Q: The target is an inositol monophosphatase family protein from Nocardioidaceae, possibly one domain of it, and the binder is a nanobody. Residue numbers simply count along each chain.
Target sequence: MPLTTDAVMELMQSVAAEVITPRFRSLSQSQIHEKKPGDLVTVADREAEALLTRALQDAYPEAVILGEEHYAESPSLMGKFRAAGHGFTVDPVDGTKNFVNGSKDHAVMIAEVLDGVTVRGWIWQPEHGQAWVAERGGGVR
Starting binder, the first baseline: QVQLVESGGGLVQAGGSLRLSCAASGFTSIPIITYWYRQAPGKEREWVAAIIGASGVTEYADSVKGRFTISRDNAKNTVYLQMNSLKPEDTAVYYCYVLSRGTYWGQGTQVTVSA

Predicted complex (target, then binder):
């Protein structure tokens, strides 16, 4: 049940539109949490990670999805990710501090890893409308 | 209350066509993904086609490429599966599946393709 590179980008854009963009410059204090000094998480991070993880697991039932927040709660996930041979890393709001401070410089990031090698990568910047995709053996576009 | 209602199934001869509909209600936004899945007797449920996001990027299983077309009418909140050049191996219960803030399945509609 493969997703094309363009399909994953559309997924990222749809998730961002649903749960990230509405919270840009619209977060309450109760929606922002500090996991450690200087290490922020918001409702947007958690919801985006959950949706992206679900969509990737539906498409790739045998892959391990390494979400930033899931890993923070369950560090053993890294061992499972390395052992699985096929996985995705998900950073639903790269630059959470920028997001919290109202800066447009934040991104959704996904990487696909096959047998320890990154084979596809995606970056979506919702507030700049900029997308980058890369495939192993192809260019960046 | 979220509901998905499939329709358009039936009995058709090989080489024929059917159009399935998945009418959605109770959603507050465009679903992240809408899939058609199917399940033949004694087999696991398999995906058939998907329509993704507001732009409507489509994906198809290799077994149906060129024969089936997924489409969406946002005014009616309905996703369609146009099935052409039907084969006996397309016989299955067809399900609509939606990923949004949750996951939702329809009840299924039977498609039977006779030789």
């Amino acid at each position: 049940m493969p997703l094309t590179t363009d399909a994953v980008m559309e997924l990222m854009q749809s998730v961002a539109a649903e749960v990230i963009t509405p919270r840009f410059r619209s977060l309450s204090q109760s929606q922002i949490h500090e996991k450690k000094p200087g290490d922020l998480v918001t409702v947007a991070d958690r919801e985006a990670e959950a949706l992206l993880t679900r969509a990737l697991q539906d498409a790739y039932p045998e892959a391990v999805i390494l979400g930033e927040e899931h890993y923070a709660e369950s560090p053993s996930l890294m061992g499972k990710f390395r052992a699985a041979g096929h996985g995705f890393t998900v950073d639903p709001v790269d630059g959470t501090k920028n997001f919290v401070n109202g800066s447009k410089d934040h991104a959704v990031m996904i990487a696909e890893v096959l047998d320890g090698v990154t084979v596809r990568g995606w970056i979506w910047q919702p507030e700049h409308g900029q997308a980058w995709v890369a495939e192993r053996g192809g260019g960046v576009r | 209350q979220v509901q998905l209602v499939e329709s358009g199934g039936g009995l058709v001869q090989a080489g024929g066509s059917l159009r399935l509909s998945c009418a959605a209600s109770g959603f507050t936004s465009i679903p992240i993904i809408t899939y058609w899945y199917r399940q033949a007797p004694g087999k696991e449920r398999e995906w058939v086609a998907a329509i993704i996001g507001a732009s409507g990027v489509t994906e198809y299983a290799d077994s149906v490429k060129g024969r089936f077309t997924i489409s969406r009418d946002n005014a009616k909140n309905t996703v369609y599966l146009q099935m052409n050049s039907l084969k006996p191996e397309d016989t299955a219960v067809y399900y609509c599946y939606v990923l949004s803030r949750g996951t939702y399945w329809g009840q299924g509609t039977q498609v039977t393709v006779s030789a």
The structures here are computed models, and whether a change strengthens, weakens or preserves binding is also a computed judgement, not a measurement.
Take G53L/Y97D/S100D first. In the baseline, G53 in CDR2 lightly touches the target's E10 and S14. In CDR3, Y97 hydrogen-bonds to the target's D58 and lies against it, while S100 just grazes L51. Does G53L/Y97D/S100D hurt the binder's binding?

A: Yes, it is predicted to hurt binding badly, and the baseline stays as it is. The model gives no trustworthy placement for this variant, so there are no new contacts to read. One possible cost is at position 97, where aspartate lacks tyrosine's ring and brings a negative charge towards the acidic D58. The three changes come together, though, so none can be singled out.

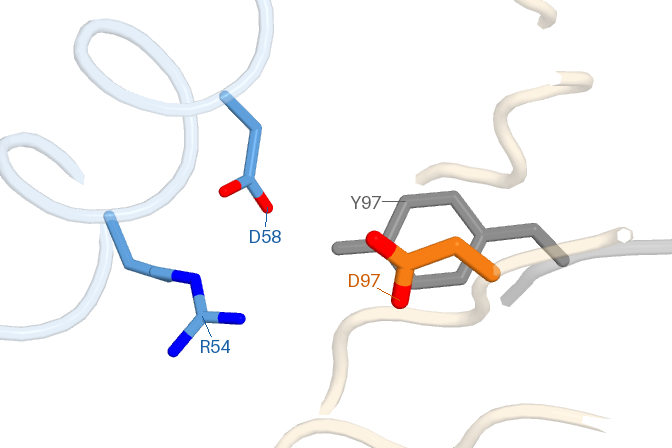
Close-up of Y97D, with the old side chain in gray, the new one in orange and the target's R54 and D58 in blue. These views use one predicted model apiece and draw its polar contacts as dashes; some don't hold up in repeat predictions, and the text doesn't count them.

Q: Next is I32P/S100G/T103S. I32 sits in CDR1 against the target's S14, V15 and L51. In CDR3, S100 grazes L51 and T103 rests on R54. Does this variant improve the predicted affinity?

A: No, predicted affinity drops sharply, and the baseline is kept. Again the model cannot settle on a pose, so the contacts explain nothing here. Proline is stiffer than isoleucine and glycine looser than serine, so the loops may no longer hold their shape, but the variant doesn't show which change matters.

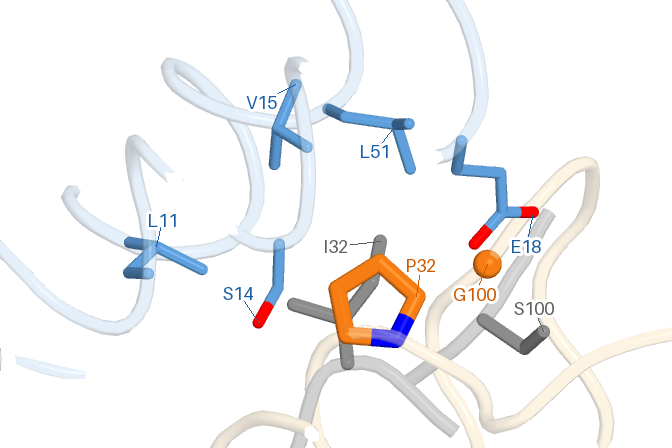
Close-up of I32P and S100G beside the target's L11, S14, V15, E18 and L51.

Q: Now a single change, E59Q, near the end of CDR2. The glutamate's side chain hydrogen-bonds to the target's T4, both to its backbone and to its side chain, and it also lies against T4 and A7. Does E59Q weaken binding?

A: No, it is predicted to strengthen it, and E59Q becomes the new baseline. Q59 keeps the T4 hydrogen bonds, adds one to the backbone of P2, and rests on L3 as well as T4 and A7. The likely reason is that a neutral amide suits this stretch of exposed backbone better than a charged acid. With only one change made, the gain belongs to it.

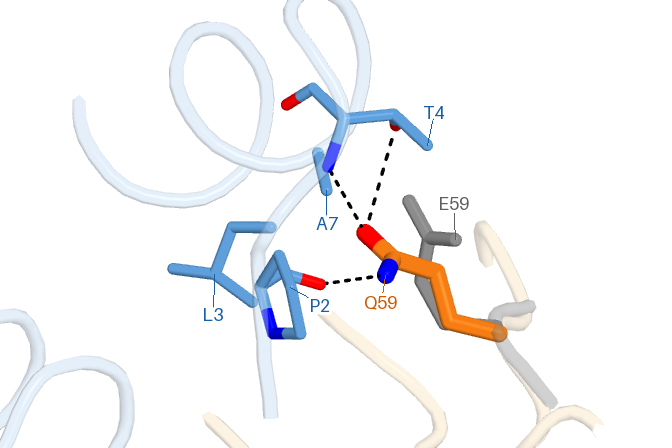
Close-up of E59Q beside the target's P2, L3, T4 and A7.

Q: On that baseline, consider A54G in CDR2. A54 meets the target through its own backbone, which hydrogen-bonds to E10. Does A54G hurt the binder's binding?

A: No, binding is predicted to be essentially unchanged, and the baseline keeps A54. G54 makes the same backbone hydrogen bond to E10. That fits a position where the alanine's small methyl group contributes little.

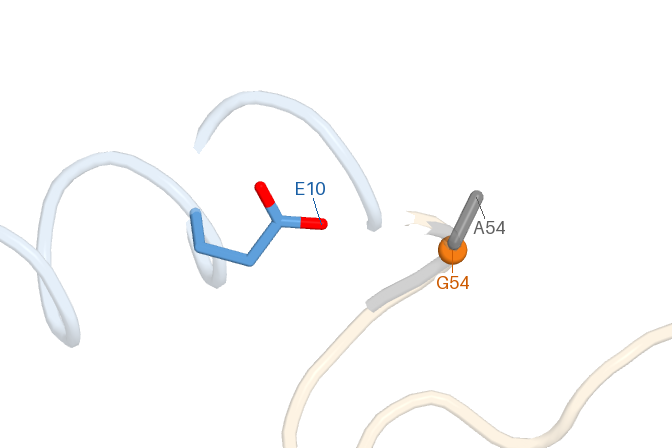
Close-up of A54G beside the target's E10.

Q: Y97 comes up again, this time alone, as Y97T. The tyrosine still hydrogen-bonds to the target's D58 and lies against it. Does Y97T improve the predicted affinity?

A: No, predicted affinity drops, and Y97 stays in the baseline. T97 has no lasting contact with the target. Threonine is polar too, but it is much smaller and has no ring, so it probably cannot fill the tyrosine's place beside D58.

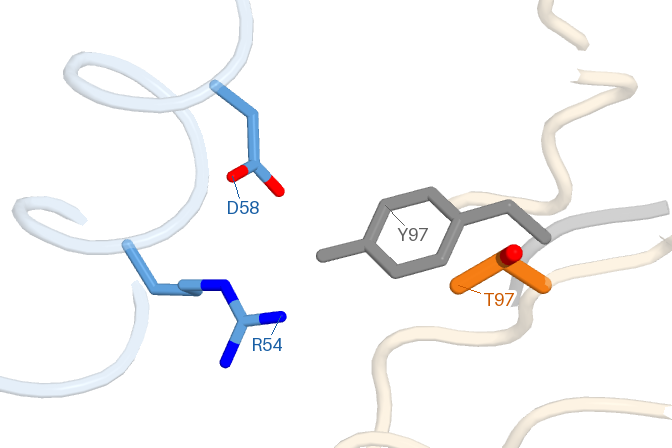
Close-up of Y97T beside the target's R54 and D58.

Q: What about I32V/I52L/S100A? I32 in CDR1 touches the target's V15 and L51. I52 in CDR2 covers A7, E10 and L11, and S100 in CDR3 grazes L51. Does the variant weaken binding?

A: Yes, it is predicted to, so the baseline is unchanged. V32 reaches only V15, and L52 only A7. A100 still grazes L51, L99 picks up L51, and Q59 no longer rests on T4. The shorter valine and the differently branched leucine seem to cover less of the greasy surface, though their effects cannot be separated.

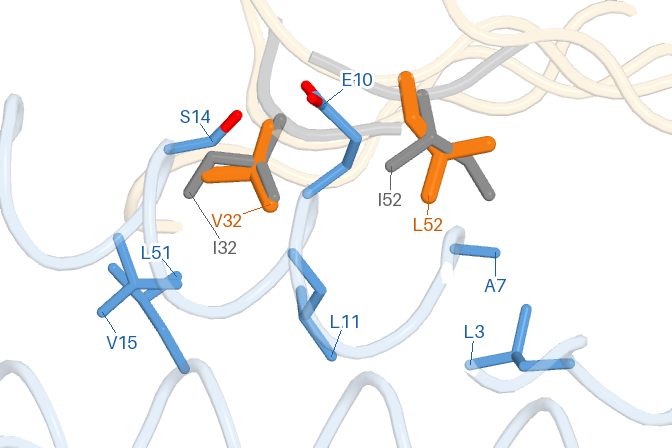
Close-up of I32V and I52L beside the target's L3, A7, E10, L11, S14, V15 and L51.

Q: Then I32P/V57L/Q59E, which puts back the starting glutamate at 59. I32 touches the target's V15 and L51, V57 in CDR2 lies on A7 and E10, and Q59 holds P2, L3, T4 and A7. Does I32P/V57L/Q59E hurt the binder's binding?

A: Yes, it is predicted to hurt binding, and the baseline stands. P32 touches S14, V15 and E18 but loses L51, while L57 covers D6 and A7 but not E10. E59 keeps T4 and A7 without P2 or L3. S100 gains a hydrogen bond to E18 as S29 loses its own, and L99 reaches L51. The lost reach at 59 may be part of the cost, but the changes are mixed.

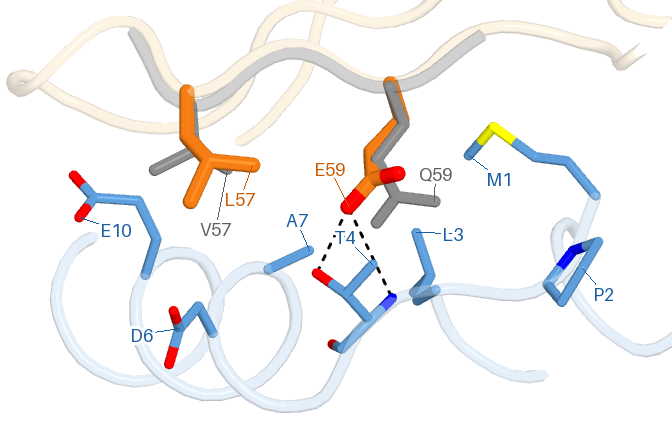
Close-up of Q59E and V57L beside the target's M1, P2, L3, T4, D6, A7 and E10.

Q: Glutamate at 59 returns in S55G/Q59E/L99Y. S55 in CDR2 hydrogen-bonds to the target's E10 through both backbone and side chain. Q59 holds P2, L3, T4 and A7, and L99 in CDR3 rests on R54 and A55. Does this variant improve the predicted affinity?

A: No, predicted affinity drops, and the baseline is retained. G55 keeps only the backbone hydrogen bond to E10, and E59 again gives up P2 and L3. Y99 hydrogen-bonds to the backbone of L51 and lies on L51 and R54, but Y97 loses D58 and T103 loses R54. The bulkier ring at 99 may be crowding its CDR3 neighbors, though the variant does not isolate it.

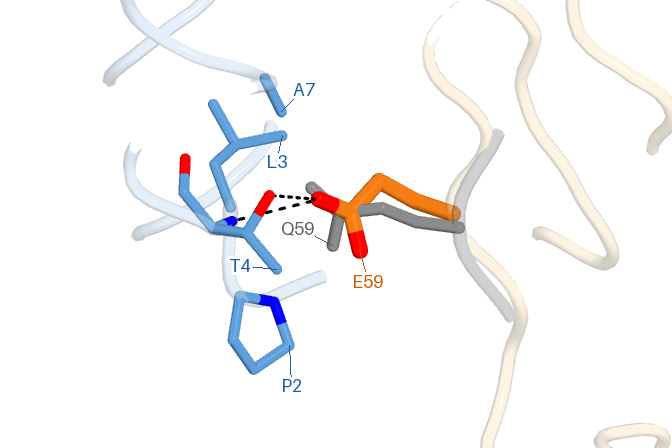
Close-up of Q59E beside the target's P2, L3, T4 and A7.

Q: Another single change is S29G in CDR1. S29 hydrogen-bonds to the target's E18. Does S29G weaken binding?

A: No, predicted binding looks unaffected, and the baseline keeps S29. G29 has no side chain to hold E18, and Q59 also loses its touch on A7. The serine's hydrogen bond, then, probably adds little by itself.

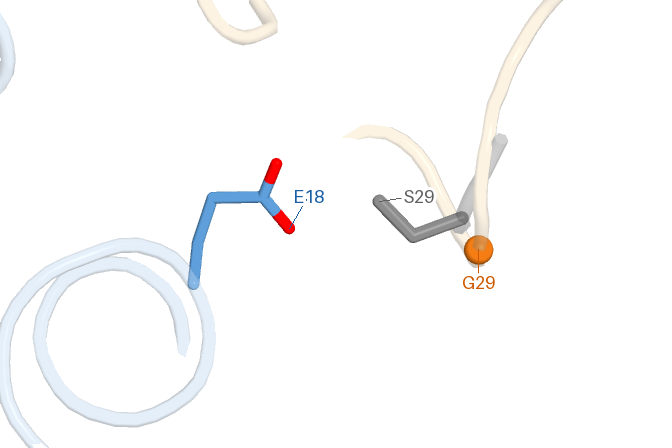
Close-up of S29G beside the target's E18.

Q: I52Q/Y97D/S100A changes two main contacts. I52 covers the target's A7, E10 and L11, Y97 holds D58, and S100 grazes L51. Does it hurt the binder's binding?

A: Yes, it is predicted to hurt binding badly, and the baseline is untouched. Q52 makes only faint contact with L3, A7, E10 and L11. D97 forms a salt bridge with R54 but loses D58, and A100 still grazes L51. Elsewhere I32 swaps L51 for E18, W47 loses M1 and V57 loses A7, while L99 gains L51 and R101 lies on E47. Polar glutamine is a poor match for a greasy patch, which may contribute, but the changes come as a set.

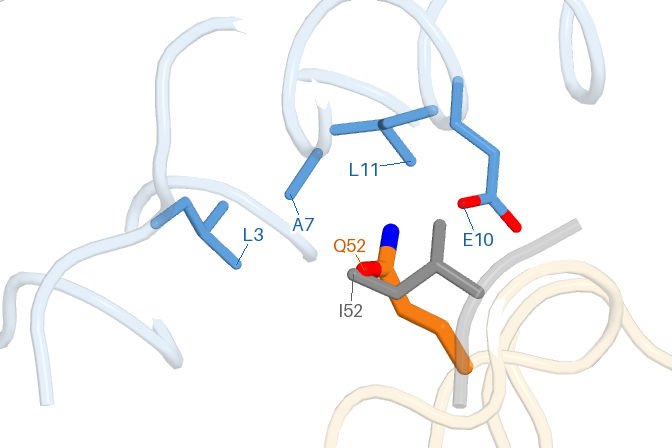
Close-up of I52Q beside the target's L3, A7, E10 and L11.

Q: I32 is now tested alone, as I32W. The isoleucine touches the target's V15 and L51. Does I32W improve the predicted affinity?

A: No, predicted affinity drops, and I32 remains. W32 actually touches more: L11, S14, V15, E18 and L51, with a hydrogen bond to E18. But S29 loses E18, I52 loses L11, and the backbone of A54 loses E10. The large ring system probably displaces its neighbors, costing more than it gains.

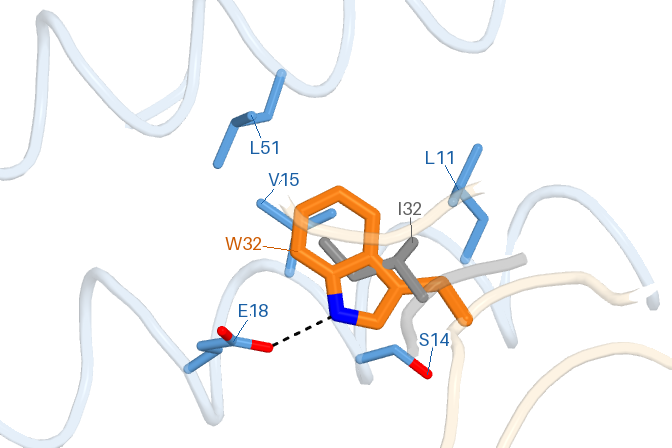
Close-up of I32W beside the target's L11, S14, V15, E18 and L51.

Q: Next is I33M/S55Y/R101I. I33 in CDR1 rests on the target's L11, and S55 hydrogen-bonds to E10 through backbone and side chain. R101 in CDR3 forms a salt bridge with E47, with the like-charged R23 close by. Does the variant weaken binding?

A: Yes, it is predicted to, and the baseline holds. M33 touches L11 and A55. Y55 keeps the backbone hydrogen bond to E10 and lies against it, without the side-chain bond. I101 only skims E18, V19 and L51, and A54 gains a backbone hydrogen bond to S14. Isoleucine can neither pair with E47 nor reach as far as arginine, a plausible part of the loss but not an isolated one.

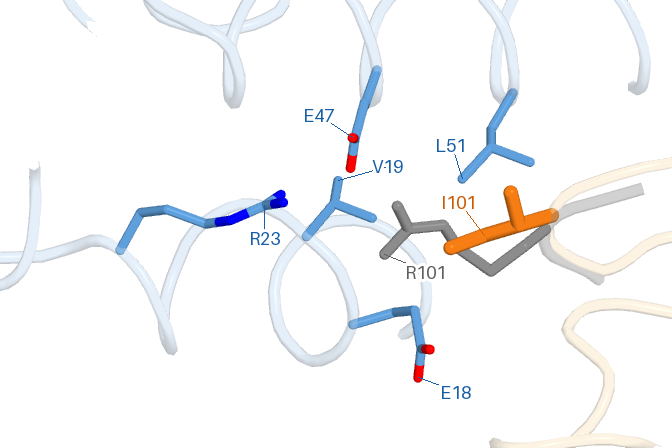
Close-up of R101I beside the target's E18, V19, R23, E47 and L51.

Q: Lysine keeps the charge at 101 in Y35L/R101K/T103S. Y35 in CDR1 grazes the target's A55 and D58, R101 pairs with E47 near R23, and T103 rests on R54. Does this variant hurt the binder's binding?

A: Yes, it is predicted to hurt binding, so nothing carries over to the baseline. L35 moves onto M1, and S103 hydrogen-bonds to R54. K101 stays near R23 but does not pair with E47, so it may keep the repulsion without the attraction. The other two changes could also contribute.

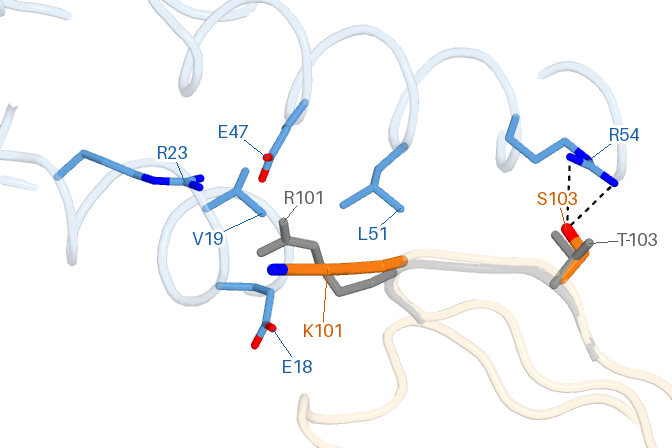
Close-up of R101K and T103S beside the target's E18, V19, R23, E47, L51 and R54.

Q: And with no charge at 101, in Y35W/S55N/R101M? Y35 grazes the target's A55 and D58, S55 hydrogen-bonds to E10 twice over, and R101 pairs with E47 near R23. Does the variant improve the predicted affinity?

A: No, predicted affinity is steady, and the baseline stays put. W35 rests on M1 and D58. N55 keeps both kinds of hydrogen bond to E10 and lies against it. M101 gives up the E47 salt bridge but rests on V19 and L51. Long, greasy methionine may offset the lost charge pair, or the other changes may help; the variant can't tell these apart.

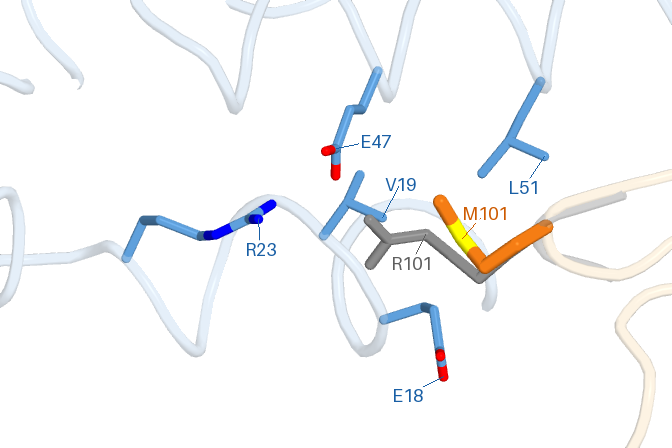
Close-up of R101M beside the target's E18, V19, R23, E47 and L51.

Q: G53P brings G53 back alone. The glycine lightly touches the target's E10 and S14. Does G53P weaken binding?

A: Yes, it is predicted to weaken it greatly, and G53 stays. P53 has no lasting contact, and the backbones of A54 and S55 both lose their hydrogen bonds to E10. S55 now lies against E10 and Q59 touches M1, which doesn't make up for it. Rigid proline probably prevents the loop shape that flexible glycine allows.

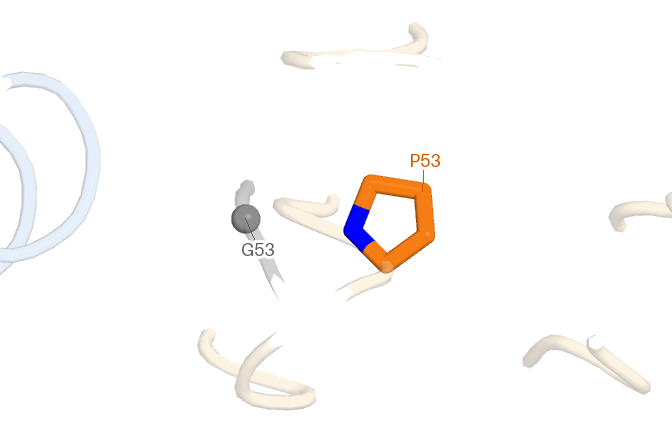
Close-up of G53P, with the old binder laid onto the new pose; no target residue is close enough to be drawn.

Q: Now Y35T/A54F/V57I. Y35 grazes the target's A55 and D58, A54 hydrogen-bonds to E10 through its backbone, and V57 lies on A7 and E10. Does it hurt the binder's binding?

A: No, it is predicted to help, and all three changes enter the baseline. T35 has no lasting contact. The backbone of F54 hydrogen-bonds to both E10 and S14, and I57 covers D6 as well as A7 and E10. I52 loses A7, and Q59 no longer rests on T4 or A7. The added greasy bulk in CDR2 is a likely source of the gain, though the three are not separated.

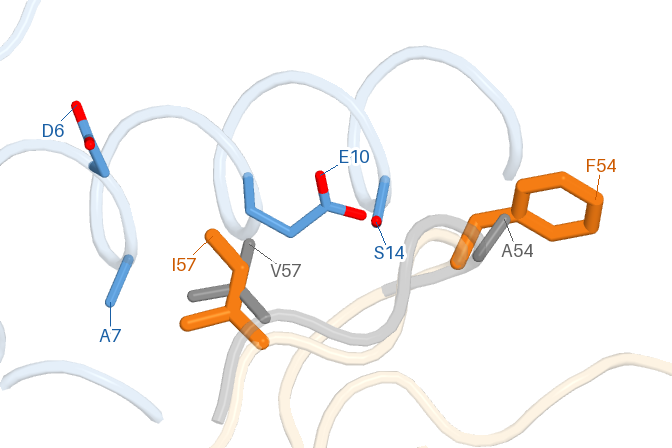
Close-up of V57I and A54F beside the target's D6, A7, E10 and S14.

Q: From this new baseline, I57L. I57 covers the target's D6, A7 and E10. Does I57L improve the predicted affinity?

A: No, predicted affinity is steady, and the baseline keeps I57. L57 touches the same three residues. Leucine and isoleucine are equally greasy and the same size, so the spot seems to accept either.

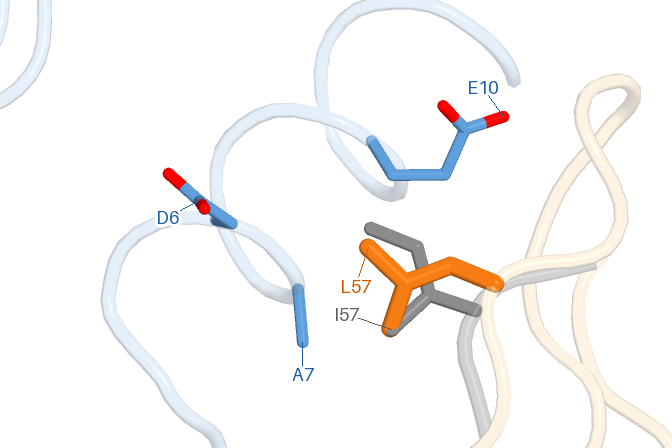
Close-up of I57L beside the target's D6, A7 and E10.

Q: Then S29H/I30R/I33V, all in CDR1. S29 hydrogen-bonds to the target's E18, I30 only skims E18, and I33 lightly touches L11 and A55. Does the variant weaken binding?

A: No, it is predicted to strengthen it, and all three changes are carried forward. H29 keeps a hydrogen bond to E18, R30 forms a salt bridge with it, and V33 still lightly touches L11. Placing a positive charge beside acidic E18 is the likeliest reason, but the changes arrive together.

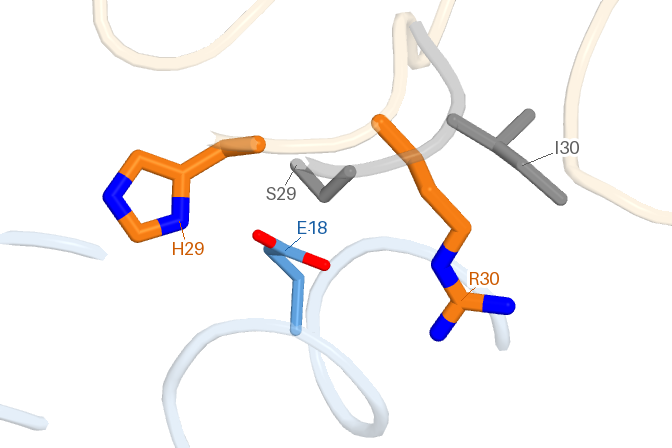
Close-up of S29H and I30R beside the target's E18.

Q: Which design is the overall best?

A: It is this last variant, predicted to bind far better than the starting design. It carries S29H, I30R, I33V, Y35T, A54F, V57I and E59Q.
Final binder: QVQLVESGGGLVQAGGSLRLSCAASGFTHRPIVTTWYRQAPGKEREWVAAIIGFSGITQYADSVKGRFTISRDNAKNTVYLQMNSLKPEDTAVYYCYVLSRGTYWGQGTQVTVSA

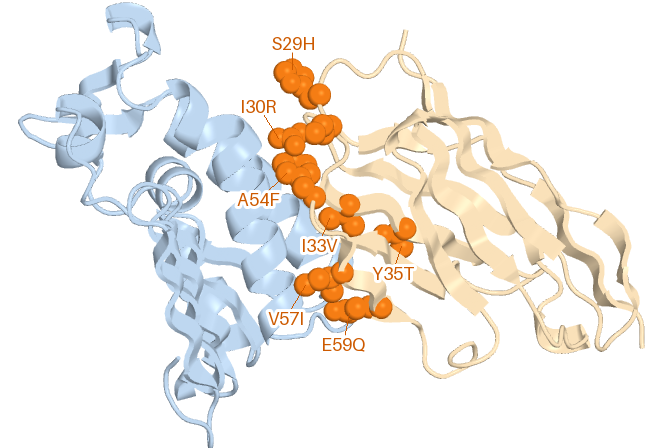
The whole final complex, with the target in pale blue, the binder in pale orange, and the side chains that differ from the start as orange spheres.

Q: So what does this target want from a binder?

A: The predictions favor a nanobody that uses all three loops. In CDR2, they favor a neutral, hydrogen-bonding glutamine at 59 for the backbone of the target's P2 and T4, the clearest single gain. Position 57 wants a greasy side chain over D6, A7 and E10, with isoleucine and leucine about equal. G53 is best left alone: proline there is heavily penalized, and leucine appears in another poor variant. The backbones of 54 and 55 hold E10. Position 54 tolerates glycine and sits in a better design as phenylalanine.

In CDR1, I32 suits V15 and L51. Tryptophan alone is worse, and valine and proline appear only in losing variants. Near E18, a positive charge at 30 looks promising, though it is tested only alongside other changes. The serine hydrogen bond at 29 seems dispensable.

In CDR3, Y97 matters for D58: threonine alone is worse, and aspartate appears only in variants that fare far worse. Arginine at 101 can pair with E47. Lysine and isoleucine appear there in losing variants, but methionine sits in one that holds level, so the salt bridge may not be essential. L99 rests on L51, R54 and A55, and its one replacement, tyrosine, comes in a mixed losing variant.

What to avoid, then, is proline at 53, loss of the ring at 97, and oversized bulk at 32. More contacts do not guarantee a better prediction, as I32W shows.